We began with an 88-residue minibinder that had no dependable resting place on its target, a PIN domain-containing protein from Balneolaceae. All the structures and binding outcomes here were predicted by computer, and none was measured.

The target's sequence was: MSGNILADTSLLVNFFNGVEIANKVMEGQHIWVSCITEIELLSYSNLSEDEEKLIQSFLDKCSIVELSPAIRKVAIDIRKTQNLKVPDSIIAATSEHIGFPLVTMDSDFEKLPDIDLILLEY

The starting binder's sequence was: MTAEEYKKKLLEKTKGMTPSQVQAFIVAEAVDVVSAYKKGEITEEEAEELAEVFEEVLSLYPIDKGDFTVRKGDGPIPFSFKKSKNNQ

This is the structural model for those sequences.
Amino acid sequence: MSGNILADTSLLVNFFNGVEIANKVMEGQHIWVSCITEIELLSYSNLSEDEEKLIQSFLDKCSIVELSPAIRKVAIDIRKTQNLKVPDSIIAATSEHIGFPLVTMDSDFEKLPDIDLILLEY
Amino acid sequence: MTAEEYKKKLLEKTKGMTPSQVQAFIVAEAVDVVSAYKKGEITEEEAEELAEVFEEVLSLYPIDKGDFTVRKGDGPIPFSFKKSKNNQ
Repeated sequence: MSGNILADTSLLVNFFNGVEIANKVMEGQHIWVSCITEIELLSYSNLSEDEEKLIQSFLDKCSIVELSPAIRKVAIDIRKTQNLKVPDSIIAATSEHIGFPLVTMDSDFEKLPDIDLILLEY
Repeated sequence: MTAEEYKKKLLEKTKGMTPSQVQAFIVAEAVDVVSAYKKGEITEEEAEELAEVFEEVLSLYPIDKGDFTVRKGDGPIPFSFKKSKNNQ
């Protein structure tokens, strides 16, 4: 409850794999995710039934941001100006629109000018 | 350092930041608190007291959020969220 972060797929995969820095940054926080991240986590190949239940129990604690027209507009601009893939553009746009820092382990976000980025390294 | 002294330190360091920048700064401070808790240097109760200081500082920098639709979650991730039996 210290604050609010937008977590992307890279951070959450490392969190589920028990990576120490991912655990430290997420525990005690209100976690926000894009609906794109929800899709990516639940569609990850070779998930067991137990893994899917764990991911769903985690997502039930999270605030999941839907893809609104306003976020789509921002994502279009990010994709055009920064040459990010569509999923990453939506995640970045979500962070910018809701005003919470994006916490990620993916350095592709490092070039973005209009979000507050927390880039973690293993 | 007392909770009140720590709050003063945080207010000094966040002076001039935007609300989004304050959010990011507080996340970094919270990582240090979680690290201290995991090392046994502070208790869970002490970590919760420091988390209250973070909330107080954040309340002074409200975010002017745009309109968005959210499925609200149950609350923050607990310090000891249990993962799968395979360490996921």

Each mutant was made from the best design up to that point, which I'll call the parent. The first was A24S/K38L, in the binder's second helix, where the unsettled pose left Ala24 and Lys38 without identifiable partners. This mutant's predicted grip on the target was tighter than before, and it became the parent. Ser24 hydrogen-bonded to the target's Asp116, while Leu38 lay against the target's Glu20 and Ile21. A hydroxyl suits a carboxylate, and leucine suits a nonpolar neighbor, so either change could have helped.

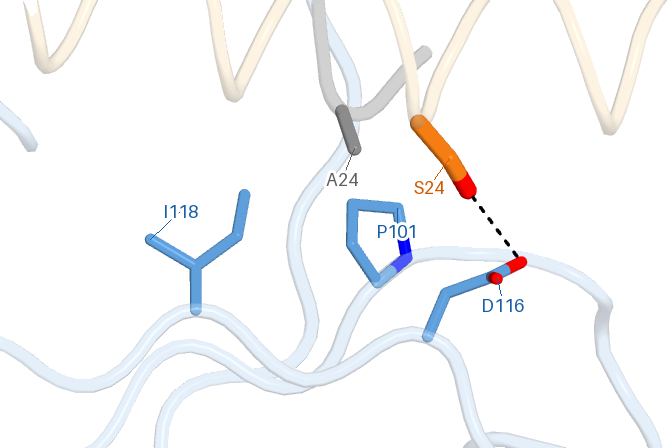
A24S is shown with the old side chain in gray, the new one in orange, and target residues Pro101, Asp116 and Ile118 in blue. These views use one predicted model apiece and draw its polar contacts as dashes; a bond that most other predictions lack is treated as absent in the text.

In the third helix, E55L replaced a glutamate that hydrogen-bonded to the target's Ser2. When E55L was introduced, the modelled complex was far weaker, and the parent stayed. The binder could no longer be placed reliably. Leucine's side chain cannot accept a hydrogen bond, which suggested that this polar link helped hold the helix in position.

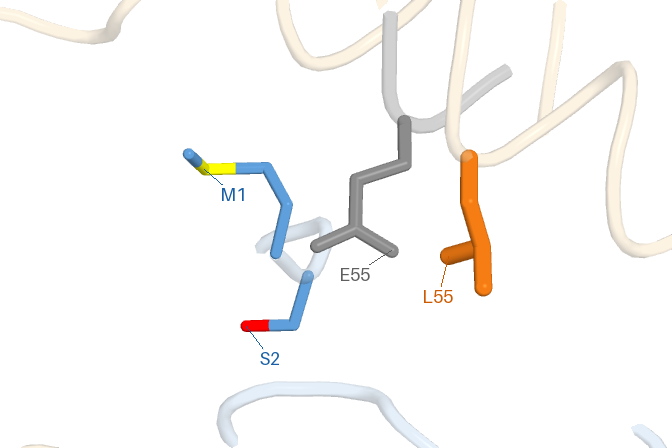
E55L is shown beside target residues Met1 and Ser2.

I77T changed a loop isoleucine that made backbone hydrogen bonds with the target's Gly28 and Gln29 and rested on its Ile31 and Phe58. It rendered the binder neither more nor less potent in predicted binding, and was set aside. Thr77 still touched the target's Ile31 and bonded to the backbone of its Gln29, so a similarly branched side chain apparently preserved enough of the fit.

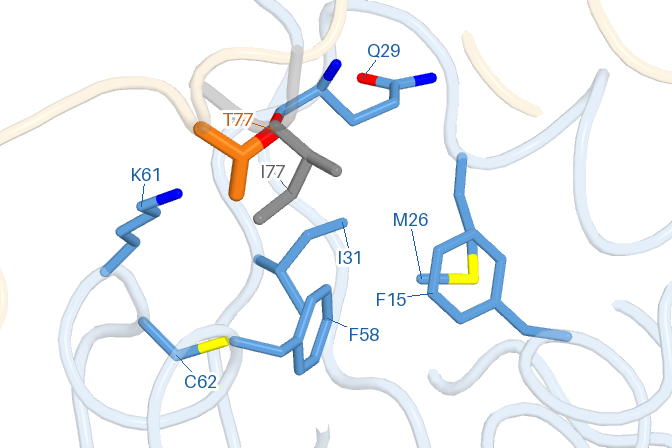
I77T is shown with target residues Gln29, Ile31 and Phe58.

Let's talk about S24A/L38Y, which removed the serine bonded to the target's Asp116 and the leucine lying on its Glu20 and Ile21. It hurt predicted binding, so Ser24 and Leu38 stayed. No trustworthy pose emerged. The missing hydroxyl, the bulky tyrosine or both might have been responsible.

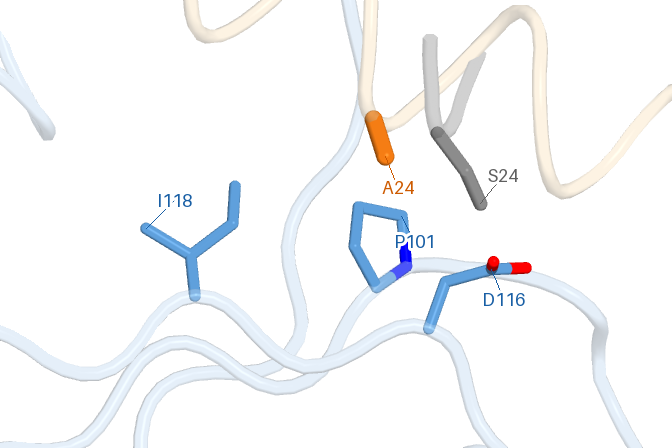
S24A is shown near target residues Pro101, Asp116 and Ile118.

Next came F54Y/G75S/F79W. In the parent, Phe54 in the third helix touched the target's Met1, while in the loop Gly75 shared a backbone hydrogen bond with the target's Lys61 and Phe79 grazed its Glu27. The mutant's computed grip was about the same, and it was not kept. Tyr54 and Trp79 had no lasting partners, and Ser75 only brushed the target's His30 and Lys61, so the original contacts seemed dispensable.

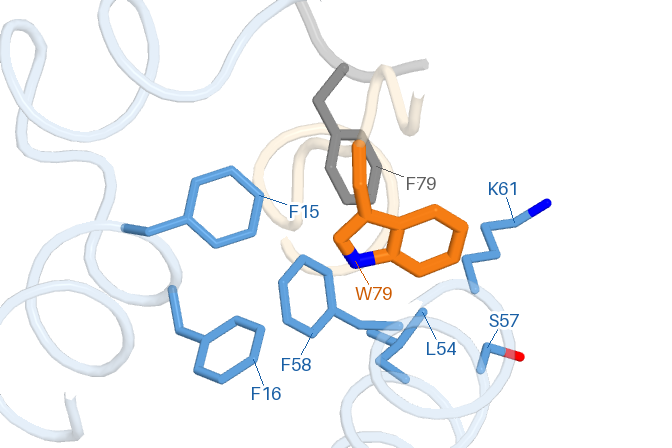
F79W is shown with target residues Phe15, Phe16, Leu54 and Phe58.

A28Q/E55L/R71Y involved Ala28, which skimmed the target's Ile118, and Glu55, the partner of its Ser2. The binder's loop residue Arg71 formed salt bridges with the target's Glu38 and Glu66 and paired backbones with its Ile64. With these changes introduced, the predicted complex was far weaker, and the parent stood. The mutant had no settled pose. Losing a positive charge between acidic residues looked costly, but E55L alone had done comparable harm, so I can't blame R71Y.

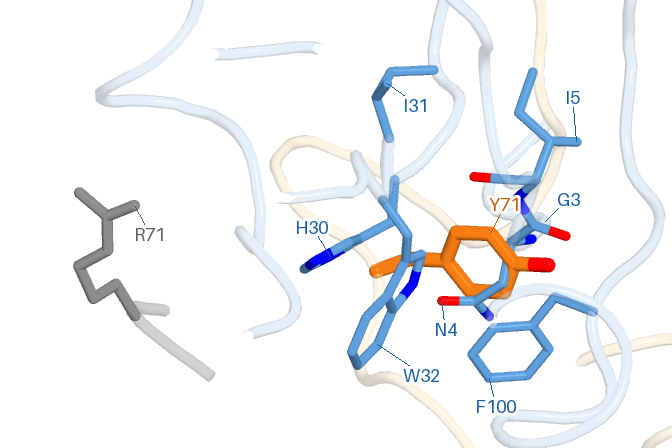
R71Y, with the mutant laid onto the parent's pose, is shown near target residues Asn4, His30, Trp32 and Phe100.

V27I/I63P/S80T changed Val27, a second-helix residue nestled against the target's Ile5, Pro101 and Ile118, along with loop residues Ile63, on the target's Phe100, and Ser80, just reaching its Asn23. The changes left predicted binding potency about level and were dropped. Ile27 and Pro63 kept the same partners, probably because both remained nonpolar, and Thr80 grazed the target's Glu27. Elsewhere, gains such as binder Phe81 meeting the target's Phe15 and Leu54 may have offset binder Lys65 leaving the target's Trp32.

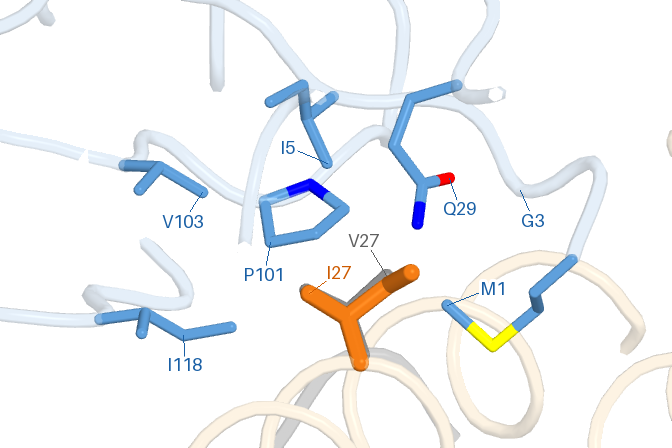
V27I is shown among target residues Ile5, Pro101 and Ile118.

Let's turn to K65L/F81L, in the loop, where Lys65 lay on the target's Trp32 and Phe81 had no regular partner. It made no real difference to predicted binding, and the parent remained. Leu65 touched the target's Trp32 and Phe100, and Leu81 reached its Phe16. The contacts didn't explain why that extra nonpolar packing brought no benefit.

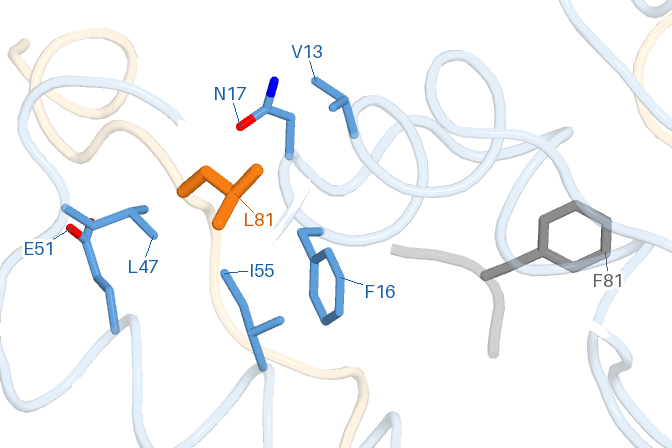
F81L, with the parent laid onto the new pose, is shown near target residues Val13, Phe16 and Ile55.

In I63V/K72L/I77V, Ile63 had rested on the target's Phe100, and Lys72 had brushed its Cys62 and Ser63. Binder Ile77 had bonded to the target's backbone at Gly28 and Gln29 and leaned on its Ile31 and Phe58. This mutant's predicted grip was far looser, and it was discarded. Its position became uncertain. Shortening both isoleucines might have loosened the loop, but each site had tolerated another small residue, and the lysine change was not tested alone.

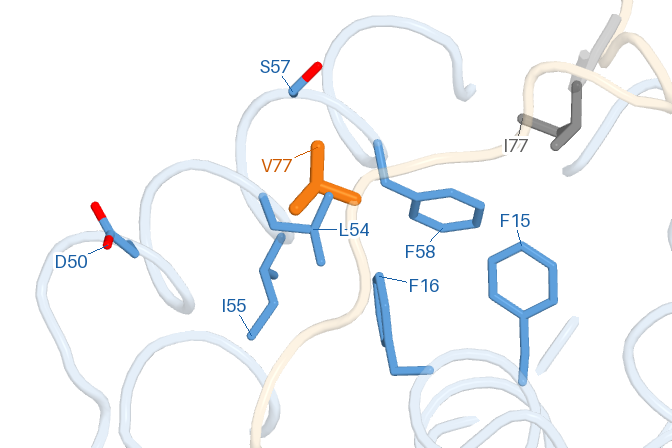
I77V, with the mutant laid onto the parent's pose, is shown near target residues Phe15, Leu54 and Phe58.

F68I replaced a loop phenylalanine that sat against the target's Trp32, His97 and Ile98. When it was introduced, the modelled complex was essentially no different in strength, so Phe68 stayed. The pose shifted, and Ile68 met the target's Trp32, Val65 and Ile98. Binder Gly73 and Gly75 gained backbone hydrogen bonds to the target's Ser63 and His30, while binder Ile77 left the target's Phe58. This patch apparently accepted a large nonpolar side chain without needing a ring.

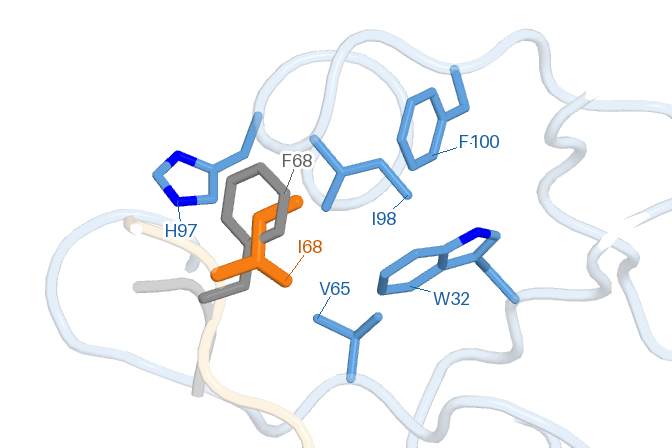
F68I is shown with target residues Trp32, Val65, His97 and Ile98.

I63E/F68V/G73N changed that same phenylalanine, along with Ile63 on the target's Phe100 and Gly73, whose backbone bonded to the target's Cys62. It rendered the binder far less potent in predicted binding and went no further. There was no reliable pose to inspect. A charge beside an aromatic ring, a valine too small for its patch, or the loss of glycine's flexibility could each have contributed.

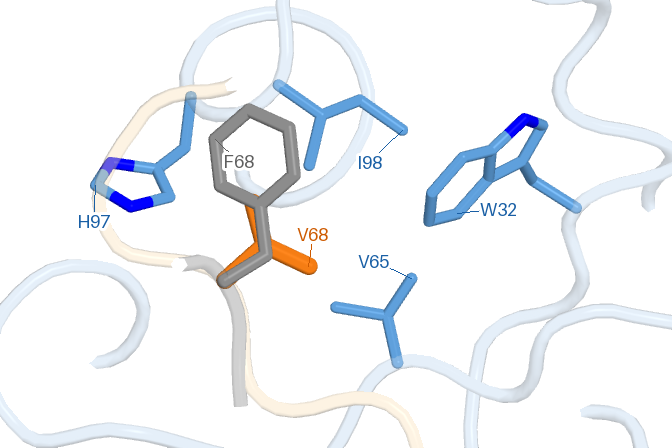
F68V is shown with target residues Trp32, Val65, His97 and Ile98.

Let's talk about F54L, at the third-helix phenylalanine that touched the target's Met1. It didn't appreciably change predicted binding and was not carried forward. Leu54 still lay on that methionine, and binder Gln23 gained contact with the target's Gly3. Since the earlier tyrosine mutant had lost the methionine contact without evident cost, this position seemed permissive.

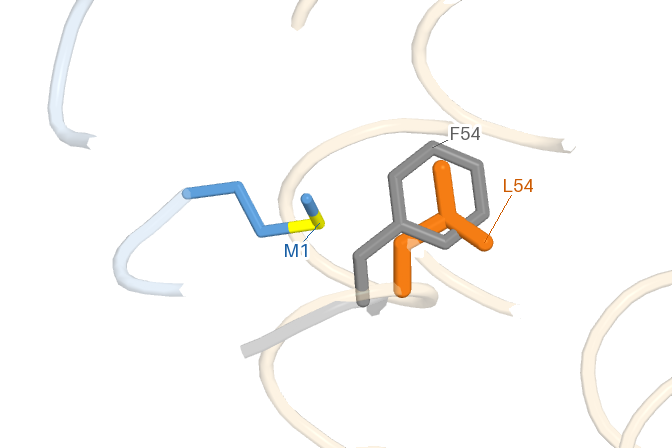
F54L is shown beside target residue Met1.

Q23N shortened a second-helix glutamine that hydrogen-bonded to both the backbone and the side chain of the target's Asn4. The Q23N mutant's predicted grip was far tighter, and it became the parent. Asn23 kept the bond to that backbone and packed against the same residue. Binder Ile26, Pro76 and Phe81 also gained contacts with the target's Met1, His30 and Phe15, respectively. My inference is that the shorter amide let the surfaces settle closer together.

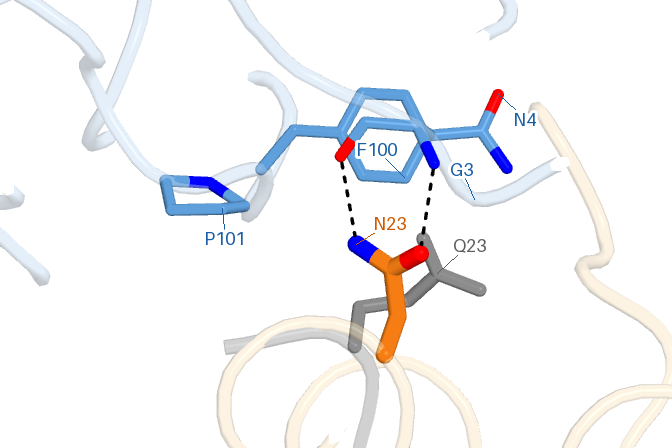
Q23N is shown with target residues Gly3, Asn4, Phe100 and Pro101.

A30L/P76D/F81H changed Ala30, a second-helix residue on the target's Met1, and the loop residues Pro76, on the target's Gly28 and His30, and Phe81, on its Phe15, Phe16 and Leu54. With these introduced, the computed complex was about as tight, and the parent was retained. Leu30 still met the target's Met1, Asp76 made only glancing contacts, and His81 kept just the target's Phe15. Perhaps the lost packing mattered little, or binder Lys65 compensated by reaching the target's His30.

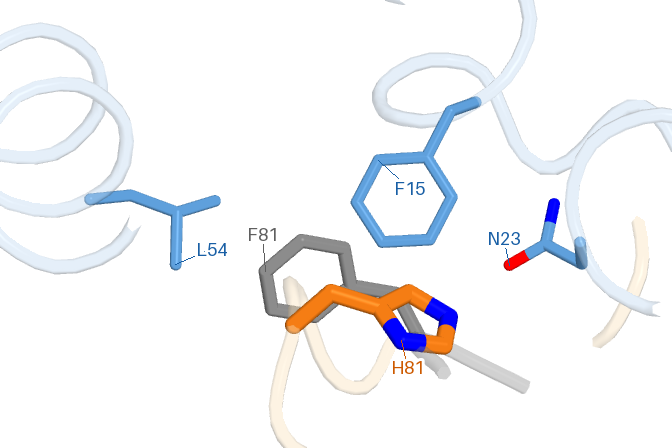
F81H, with the parent laid onto the new pose, is shown near target residues Phe15, Asn23 and Leu54.

In V34I/D67N/T69P, Val34 of the second helix had touched the target's Lys24 and Val25. In the binder's loop, Asp67 had no consistent partner, and Thr69 lay against the target's Glu66, bonded backbone to backbone. The changes rendered the binder more potent in predicted binding, and this mutant became the parent. Ile34 kept the same neighbors, and Asn67 remained free. Pro69 preserved the backbone bond and packed against the target's Val65, Ser68 and His97. Proline may have stiffened the loop while covering more surface, though its effect was never isolated.

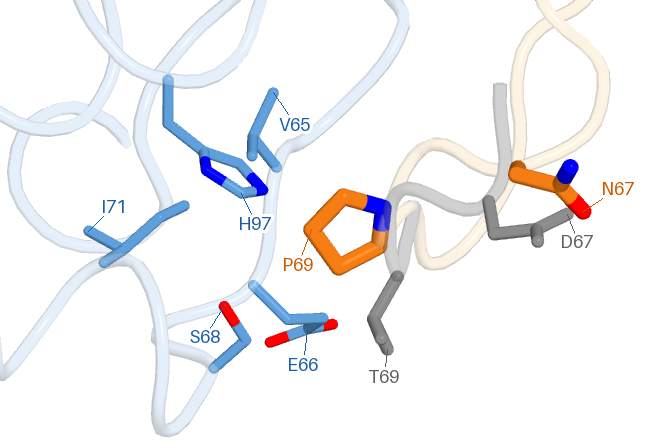
T69P and D67N are shown with target residues Val65, Glu66, Ser68 and His97.

Let's consider K85Y, in the fourth helix, where Lys85 only just reached the target's Glu27. It left predicted binding much as it was, and the lysine stayed. Tyr85 found no lasting contact, so this position probably lay too far out to matter.

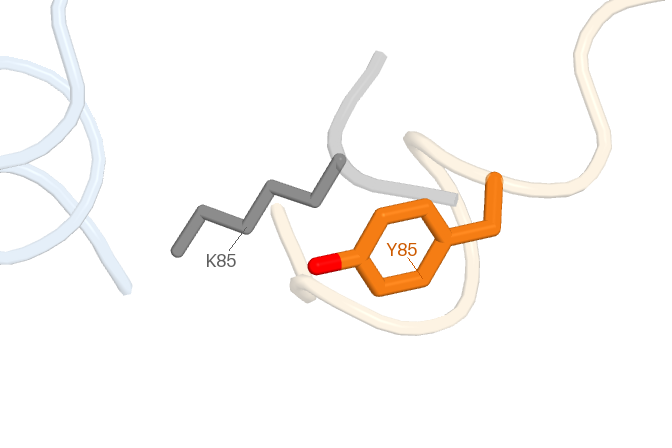
K85Y is shown with the parent laid onto the new pose and no target residue close enough to draw.

E55K/K72W/P76D changed Glu55, which lay on the target's Met1 and hydrogen-bonded to the backbone and side chain of its Ser2. Binder Lys72 had skimmed the target's Asp60 and Cys62 through Ile64, and binder Pro76 had rested on the target's His30. The mutant's predicted grip was far looser, so the parent was kept. No dependable arrangement emerged. Losing Glu55 was my main suspect, given E55L and the earlier tolerance of Asp76, but the bulky tryptophan could also have interfered.

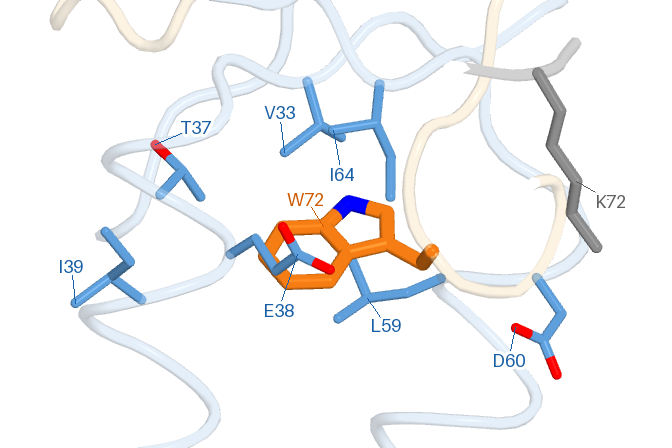
K72W, with the mutant laid onto the parent's pose, is shown near target residues Glu38, Leu59, Asp60 and Ile64.

The best design overall carried Q23N/A24S/V34I/K38L/D67N/T69P. It was predicted to bind far better than the starting design, with a confidently modelled interface.

Its sequence was: MTAEEYKKKLLEKTKGMTPSQVNSFIVAEAVDVISAYLKGEITEEEAEELAEVFEEVLSLYPIDKGNFPVRKGDGPIPFSFKKSKNNQ

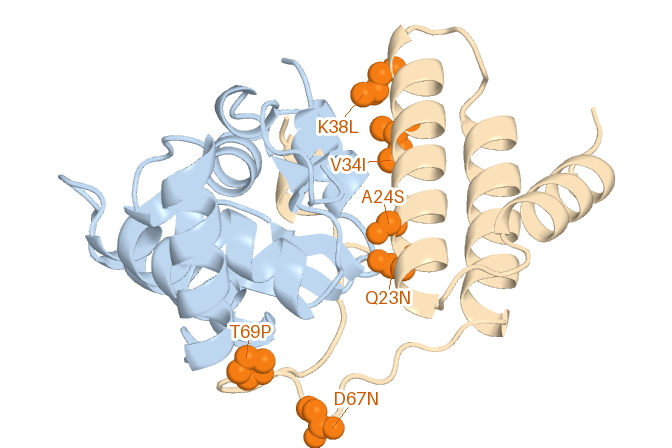
The whole final complex is shown with the target in pale blue, the binder in pale orange, and side chains that differ from the start as orange spheres.

So what did this target want? Along the binder's helices, the predictions favored a nonpolar face positioned by polar links. Ile26, Val27, Ala30, Phe54 and Leu58 gathered around the target's Met1, while binder Val31, Ile34 and Leu38 followed the target helix bearing Ile21 and Val25. The clearest preferences, each shown by a single change, were a short amide at binder position 23, facing the target's Asn4, and glutamate at 55, facing its Ser2. Binder Ser24, facing the target's Asp116, was favored jointly with binder Leu38.

In the loop, the favored design paired its backbone with the target's Ile64 and Glu66. It placed a large nonpolar side chain at 68 on the target's Trp32 and Ile98, proline at 69 by the target's Val65 and His97, and arginine at 71 between the target's Glu38 and Glu66, although neither the proline nor the arginine was tested alone.

The predictions argued most clearly against giving up Glu55, and more tentatively against combined loop changes that shrank nonpolar side chains while altering charge. Remodelling binder positions 79, 80, 81 and 85 brought no predicted gain, and extra nonpolar contact alone was no guarantee of one.